# Side-chain replacements in a minibinder against a bacterial transposase domain

The target was a bacterial protein containing the C-terminal domain of IS116/IS110/IS902 transposases, and the starting design was a 64-residue minibinder. All structures and binding outcomes described here were computed, not measured.

Target sequence: MTIGTRLTEVENQIAQAIDAHPDGAIVRSLPGMGTTLAAEFLAAAGGLERFPTPGALASAAGLAPVLQQSGKMNYQRRSYAGNRALKRVFYQSSFCALQHDELSRTFYDRKRKEGKRHHQALIALARRRINVLHAMLRTRTEFHRPTTGAAAA

Starting design: MPPIPLYDKIVIMIKKGKSSAEDFTDDELRELARKIKREFPEFFGDWDVEDLVFFIRIILDIPD

This is the structural model for those sequences.
Amino acid sequence: MTIGTRLTEVENQIAQAIDAHPDGAIVRSLPGMGTTLAAEFLAAAGGLERFPTPGALASAAGLAPVLQQSGKMNYQRRSYAGNRALKRVFYQSSFCALQHDELSRTFYDRKRKEGKRHHQALIALARRRINVLHAMLRTRTEFHRPTTGAAAA
Amino acid sequence: MPPIPLYDKIVIMIKKGKSSAEDFTDDELRELARKIKREFPEFFGDWDVEDLVFFIRIILDIPD
């Protein structure tokens, strides 16, 4: 058994655990969310009960506005041990989506045309994807790509 | 050889022997940004160097 074979076995075990998780298929359906990142999300977040709003999830991921500390969101952010893990998940999955997903690229390009710098557009994309994932988990629906005509809206 | 995702290639370049932003001078961060722009021009070619330095600092803030 080689090192490469052991890594494949671990990857298979992660995939099986994600397939068994009630939220696994939903999280994996978001563009840019591979098996490893979906597993990291579920391990860090647990489920949506800890994040009643998309803003709570954004705060936990370190993607809320700099002054989010004026309310109760700062208290919740401090409570979650997985803040940096969620930050990694959403930065990395958004970077992957920007590279591979036309809808994410279109959103990013629109933010760039609005005058946002590249890093600001990437952060905006990550926040949008948090909102989308939160809605998918709340409604128990997998990601569905809109029709070509709808993408222009 | 299985392909390495672009994000992982960038992380490897950034964290080569250094694990935090405090391990870099500002000039080292700028030179790293220029290297990344040269290596991946289709993705970062029109990023300002300072934009990319900001992104590098974010990656350095995330633990391995």

The starting design lay across a largely helical face of the target. Binder residues Leu6, Tyr7 and Ile10 of helix 1, Phe43 and Phe44 of helix 3, and Phe55 of helix 4 gathered around the target's Phe95. To one side, the binder's Asp46, Trp47, Asp51 and Phe54 met the target segment from Arg117 to His119. To the other, binder Ile58 rested on target Tyr91, and binder residues 61 to 63 reached the basic patch of Arg84, Lys87 and Arg88. Each trial applied a script's choice of replacements to the best design so far.

## The Arg117–His119 segment and the basic patch

In trial 1, once Glu50Met and Asp51Phe were made, the predicted interaction with the target was undermined. Binder Glu50 had no stable contact, but Asp51 had formed a salt bridge with target Arg117, lain against His118 and hydrogen-bonded to His119. Phenylalanine offers neither the charge nor the acceptor oxygens, which may explain the loss. The variant could not be placed reliably, and the starting design was kept.

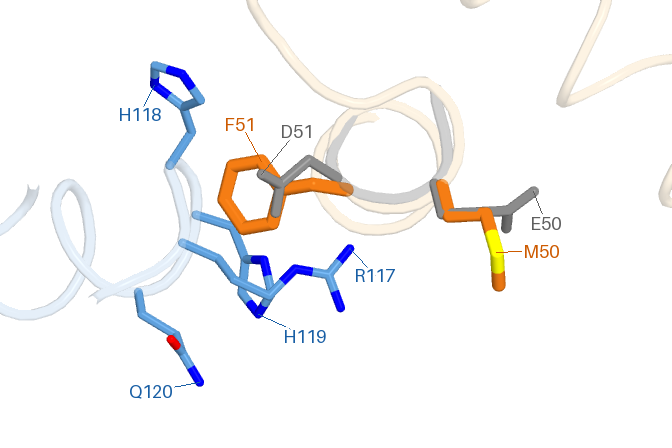
Asp51Phe and Glu50Met overlaid on the earlier pose beside target Arg117, His118, His119 and Gln120, with old side chains in gray, new ones in orange and target residues in blue. Here and below, any dashes link polar atoms that lie close in one sampled model; only those that persist from model to model count as bonds in the text.

The Asp46His, Trp47His and Phe54Leu mutations of trial 2 compromised predicted affinity and were dropped. Binder Asp46 and Trp47, in the loop before helix 4, had both hydrogen-bonded to target His118. Trp47 had also packed against that ring, and Phe54 against His119. Smaller side chains at 47 and 54 may have covered the histidines less well, although the new pose was too uncertain to tell.

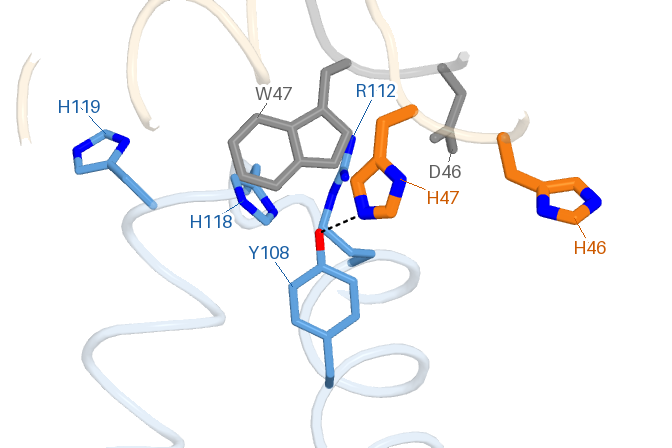
Trp47His and Asp46His with target Tyr108, Arg112, His118 and His119.

In trial 3, Asp46Ser with Asp61Ile destabilized the modelled complex, so the starting design again stood. Serine could in principle keep the backbone hydrogen bond from binder position 46 to target His118, but isoleucine could not reproduce the salt bridge from Asp61 to target Lys87. Removing acids that faced a basic surface was a plausible cause, though no dependable pose emerged.

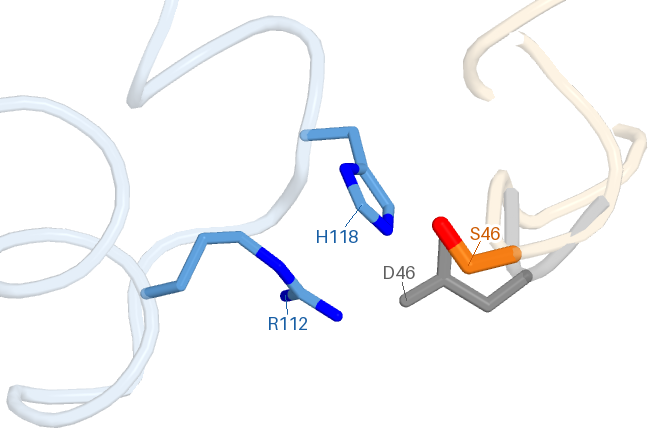
Asp46Ser overlaid on the earlier pose near target Arg112 and His118.

In trial 4, the predicted outcome of Phe54Met and Asp61Glu for engagement of the target was an improvement. Binder Met54 packed against target His119 as phenylalanine had, Glu61 retained the salt bridge to Lys87, and the binder's Trp47 gained contact with His119. Flexible methionine may have let the neighboring rings settle together, or the longer acid may have reached the lysine more easily. Both replacements were carried forward in what became the best design so far.

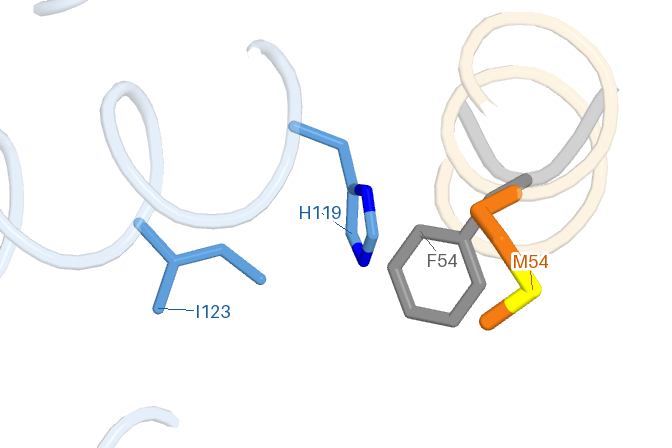
Phe54Met with target His119 and Ile123.

## The Phe95 cluster and its polar borders

Once Phe44Tyr and Ile62Leu were made in trial 5, the predicted interaction was severely undermined, and neither was kept. Binder Phe44 had packed on target Phe95, while Ile62 had fitted against Lys87, Arg88 and Tyr91. Tyrosine may have brought a hydroxyl into a nonpolar cluster, and leucine's different branching may have spoiled the other fit. With no reliable placement, these remained inferences.

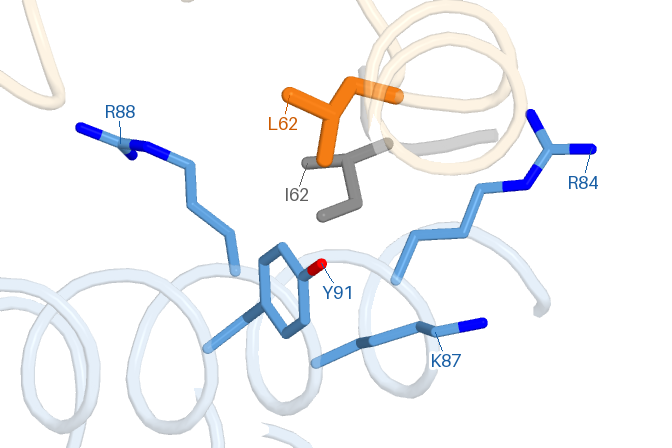
Ile62Leu overlaid on the earlier pose among target Arg84, Lys87, Arg88 and Tyr91.

In trial 6, Tyr7His, Asp48Tyr and Asp51Gln sharply compromised predicted affinity and were discarded. In the best design so far, binder Asp48 and Asp51 both formed salt bridges with target Arg117, and Asp51 also hydrogen-bonded to the backbone of His118 and His119. The variant, whose pose was unresolved, lacked both charges. It also put a smaller, more polar ring where binder Tyr7 had contacted target Tyr91, Gln92 and Phe95.

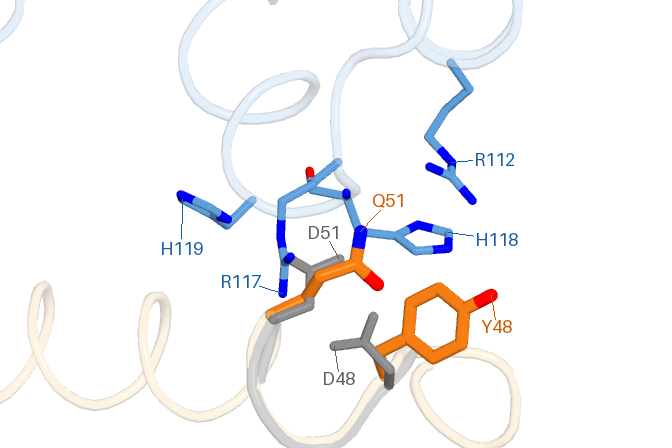
Asp51Gln and Asp48Tyr overlaid on the earlier pose with target Arg112, Arg117, His118 and His119.

Trial 7 combined Asp46Gln, Phe55Ala and Glu61Ser, which greatly destabilized the modelled complex. Binder Asp46 had only grazed target His118 by this stage, but Phe55 had filled the space among Tyr91, Phe95 and Leu122, and Glu61 had paired with Lys87. Alanine probably left a cavity, and serine removed the charge. The variant found no convincing position and was set aside.

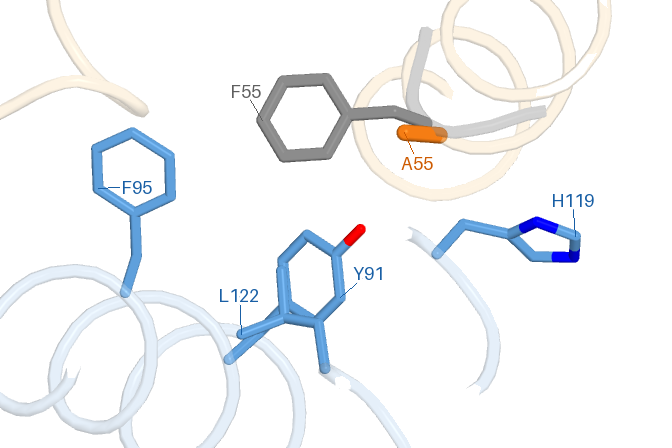
Phe55Ala overlaid on the earlier pose among target Tyr91, Phe95, His119 and Leu122.

In trial 8, the predicted outcome of Trp47Thr and Asp51Phe was a large loss, and the best design so far was retained. Binder Trp47 had covered target His118 and His119 and hydrogen-bonded to the former, a reach that threonine lacks. Phenylalanine at 51 again removed the acid facing target Arg117. Both changes plausibly weakened the hold on the same segment, but no trustworthy pose was available to confirm this.

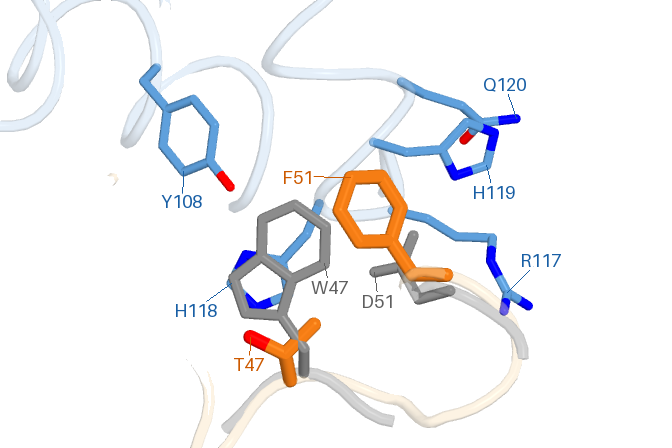
Asp51Phe and Trp47Thr overlaid on the earlier pose with target Tyr108, Arg117, His118, His119 and Gln120.

Once Leu6Phe, Asp51Glu and Phe55Leu were made in trial 9, the predicted interaction was weakened, and they were not adopted. The bulk increased where binder Leu6 had touched target Phe95 and Gln99, and decreased where Phe55 had met Tyr91, Phe95 and Leu122. Glutamate kept the charge at 51, but its extra length may have disturbed the close fit to the target backbone. The binding mode was uncertain, and the three effects could not be separated.

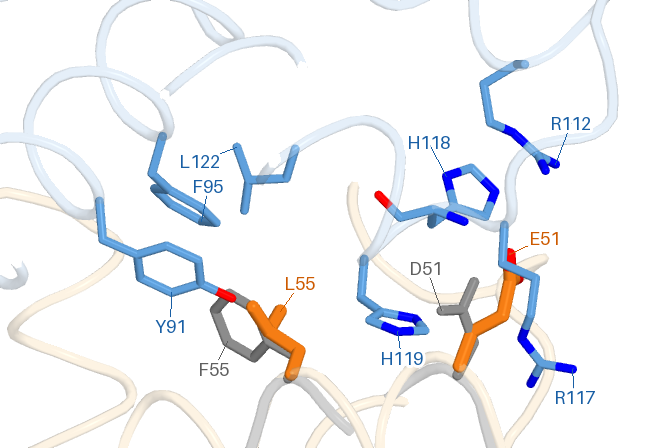
Asp51Glu and Phe55Leu overlaid on the earlier pose with target Tyr91, Phe95, Arg112, Arg117, His118, His119 and Leu122.

The Asp8Trp and Phe55Leu mutations of trial 10 left predicted affinity about the same. Binder Asp8 had only brushed target Gln92, and Trp8 made no lasting contact. Leu55 still touched target Tyr91 but no longer Phe95 or Leu122, and the binder shifted. Its Asp48 lost the salt bridge to Arg117, and its Asp51 lost packing and a backbone hydrogen bond at His118. In exchange, binder Ile58 met target Lys87, and Glu61 gained packing and a backbone hydrogen bond with Arg84. These gains may have offset the losses, and the best design so far was unchanged.

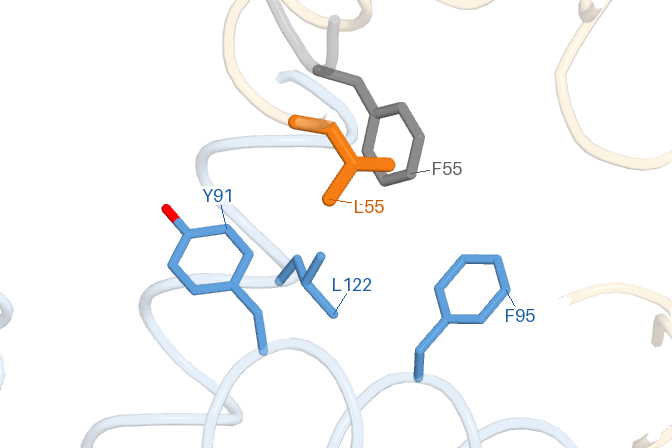
Phe55Leu with target Tyr91, Phe95 and Leu122.

In trial 11, Phe55Tyr with Ile58Leu strongly destabilized the modelled complex and was rejected. Binder Phe55 had occupied a largely nonpolar site, and Ile58 had packed on target Tyr91 and Ile123. Given that the smaller leucine had been tolerated at 55 in trial 10, an added hydroxyl may have been crowded or left without a partner. Reshaping position 58 could also have contributed, and the pose was too doubtful to decide.

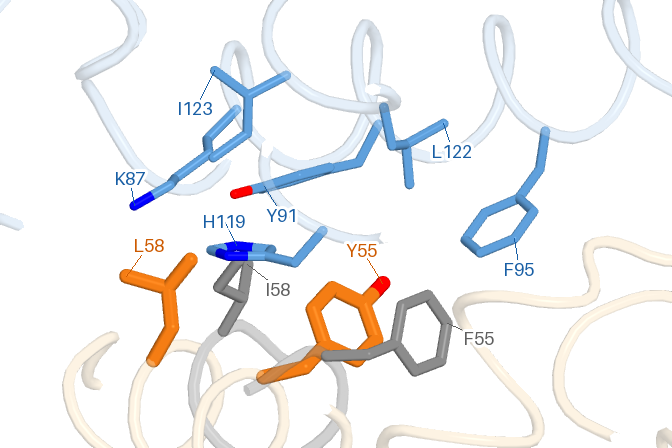
Ile58Leu and Phe55Tyr with target Lys87, Tyr91, Phe95, His119, Leu122 and Ile123.

## Contacts with Arg117 and Lys87

In trial 12, the predicted outcome of Asp8Ser, Asp48Trp and Glu61Asp was a heavy loss, with no credible pose, and all were dropped. Binder position 8 had contributed little contact. Tryptophan at 48 removed a salt bridge to target Arg117, while aspartate at 61 reversed part of trial 4. Because Asp61 had paired with target Lys87 in the starting design, that reversal alone seemed an unlikely explanation.

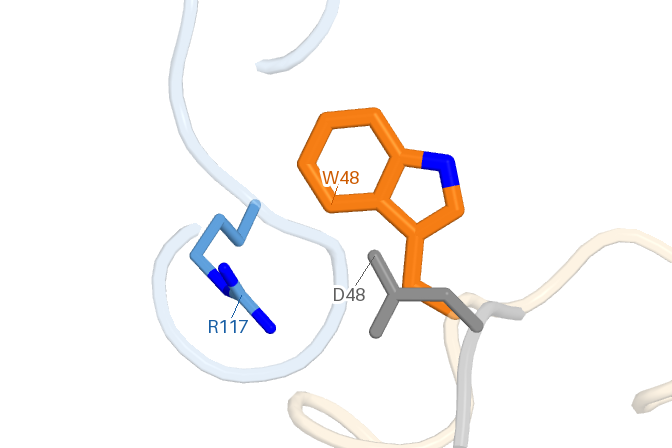
Asp48Trp overlaid on the earlier pose beside target Arg117.

Once Leu6His and Asp48Ile were made in trial 13, the predicted interaction was badly undermined, and neither was retained. Histidine put a polar ring where binder Leu6 had packed on target Phe95 and Gln99, and isoleucine offered no charge to Arg117. The variant could not be positioned with confidence. Since trial 10 had lost the Asp48 salt bridge without net cost, that contact alone might not account for the result.

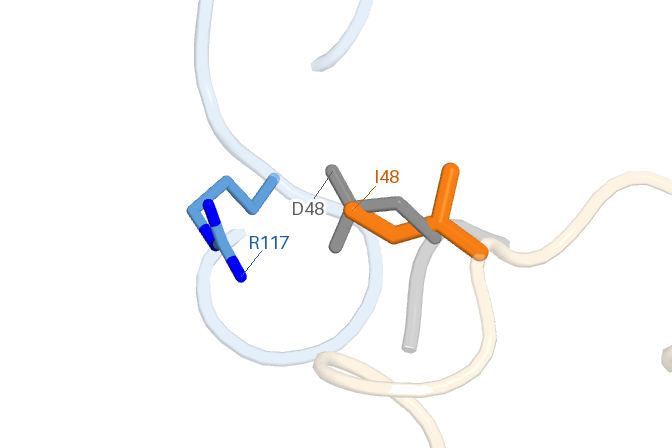
Asp48Ile beside target Arg117.

In trial 14, Asp8Asn, Glu61Lys and Ile62Trp greatly compromised predicted affinity and were not taken further. The change at binder position 8 was conservative and peripheral. Lysine at 61, however, turned the attraction to target Lys87 into likely repulsion, and tryptophan may have been too large for the place Ile62 had held against Lys87, Arg88 and Tyr91. No reliable pose showed which mattered more.

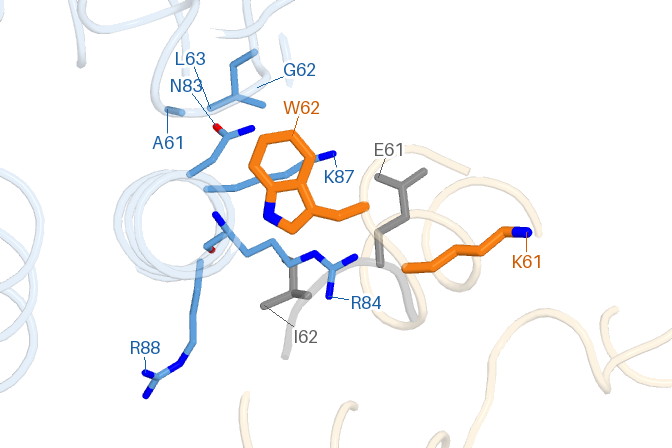
Ile62Trp and Glu61Lys overlaid on the earlier pose with target Ala61, Gly62, Leu63, Asn83, Arg84, Lys87 and Arg88.

Trial 15 paired Asp51Asn with Glu61Thr, which severely destabilized the modelled complex, so the best design so far stood. Both binder residues stayed polar, and asparagine nearly preserved the shape of aspartate, but neither could form the former salt bridges to target Arg117 and Lys87. Although the pose was undetermined, this suggested that charge mattered at one or both sites.

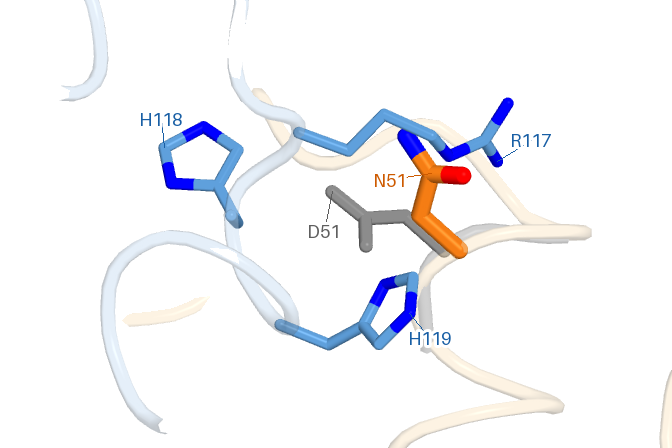
Asp51Asn overlaid on the earlier pose with target Arg117, His118 and His119.

## The Tyr91–Gln92 face and His118

In trial 16, the predicted outcome of Tyr7Trp, Asp46Glu and Ile58Thr was a large improvement. Binder Trp7 kept the packing on target Tyr91, Gln92 and Phe95 and added a hydrogen bond to Gln92, consistent with a broader ring that carries a donor. Glu46 made a backbone hydrogen bond to target His118, which Asp46 had only grazed. Thr58, β-branched like isoleucine, stayed on target Tyr91 but no longer reached Ile123. The gain came even though binder Asp51 lost its hydrogen bonds to His119, and it could not be assigned to any single replacement. All three were kept.

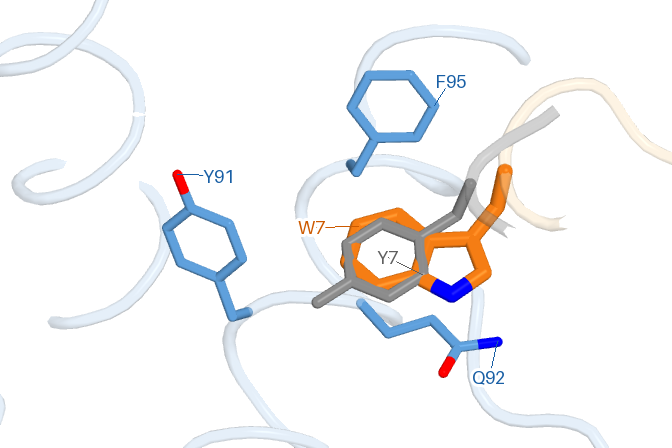
Tyr7Trp with target Tyr91, Gln92 and Phe95.

## The complete interface

The best design overall came from trial 16 and carried Tyr7Trp, Asp46Glu, Phe54Met, Ile58Thr and Asp61Glu. It was predicted to bind far better than the starting design, with a confidently modelled interface.

Final design: MPPIPLWDKIVIMIKKGKSSAEDFTDDELRELARKIKREFPEFFGEWDVEDLVMFIRTILEIPD

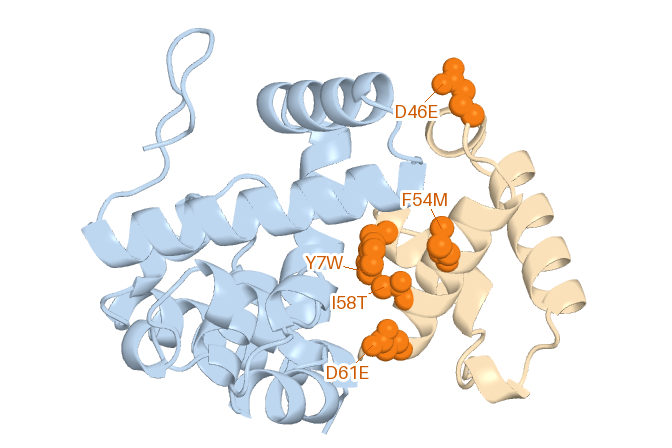
The whole final complex, with the target in pale blue, the binder in pale orange and the side chains that differ from the start as orange spheres.

Because every trial combined replacements, the preferences at individual positions remained inferences. The predictions favored a hydrophobic cluster around target Phe95, built from binder Leu6, Trp7, Ile10, Phe43, Phe44 and Phe55, with the large ring at 7 also hydrogen-bonding to Gln92. Leucine at 55 was tolerated in one shifted pose, whereas variants with alanine there, tyrosine at 44 or 55, or histidine at 6 or 7 fared much worse.

At target Arg117 to His119, the predictions favored binder aspartates at 48 and 51, tryptophan at 47 and methionine at 54, with glutamate at 46 in the best design. Every variant that replaced Trp47, Asp48 or Asp51 was predicted to be weaker, even one that kept an acid at 51. Toward target Tyr91 and the basic patch, they favored a β-branched residue at binder position 58, glutamate at 61 and isoleucine at 62. The main changes to avoid were neutralizing or reversing the acids facing Arg117 and Lys87, and hollowing out the cluster around Phe95.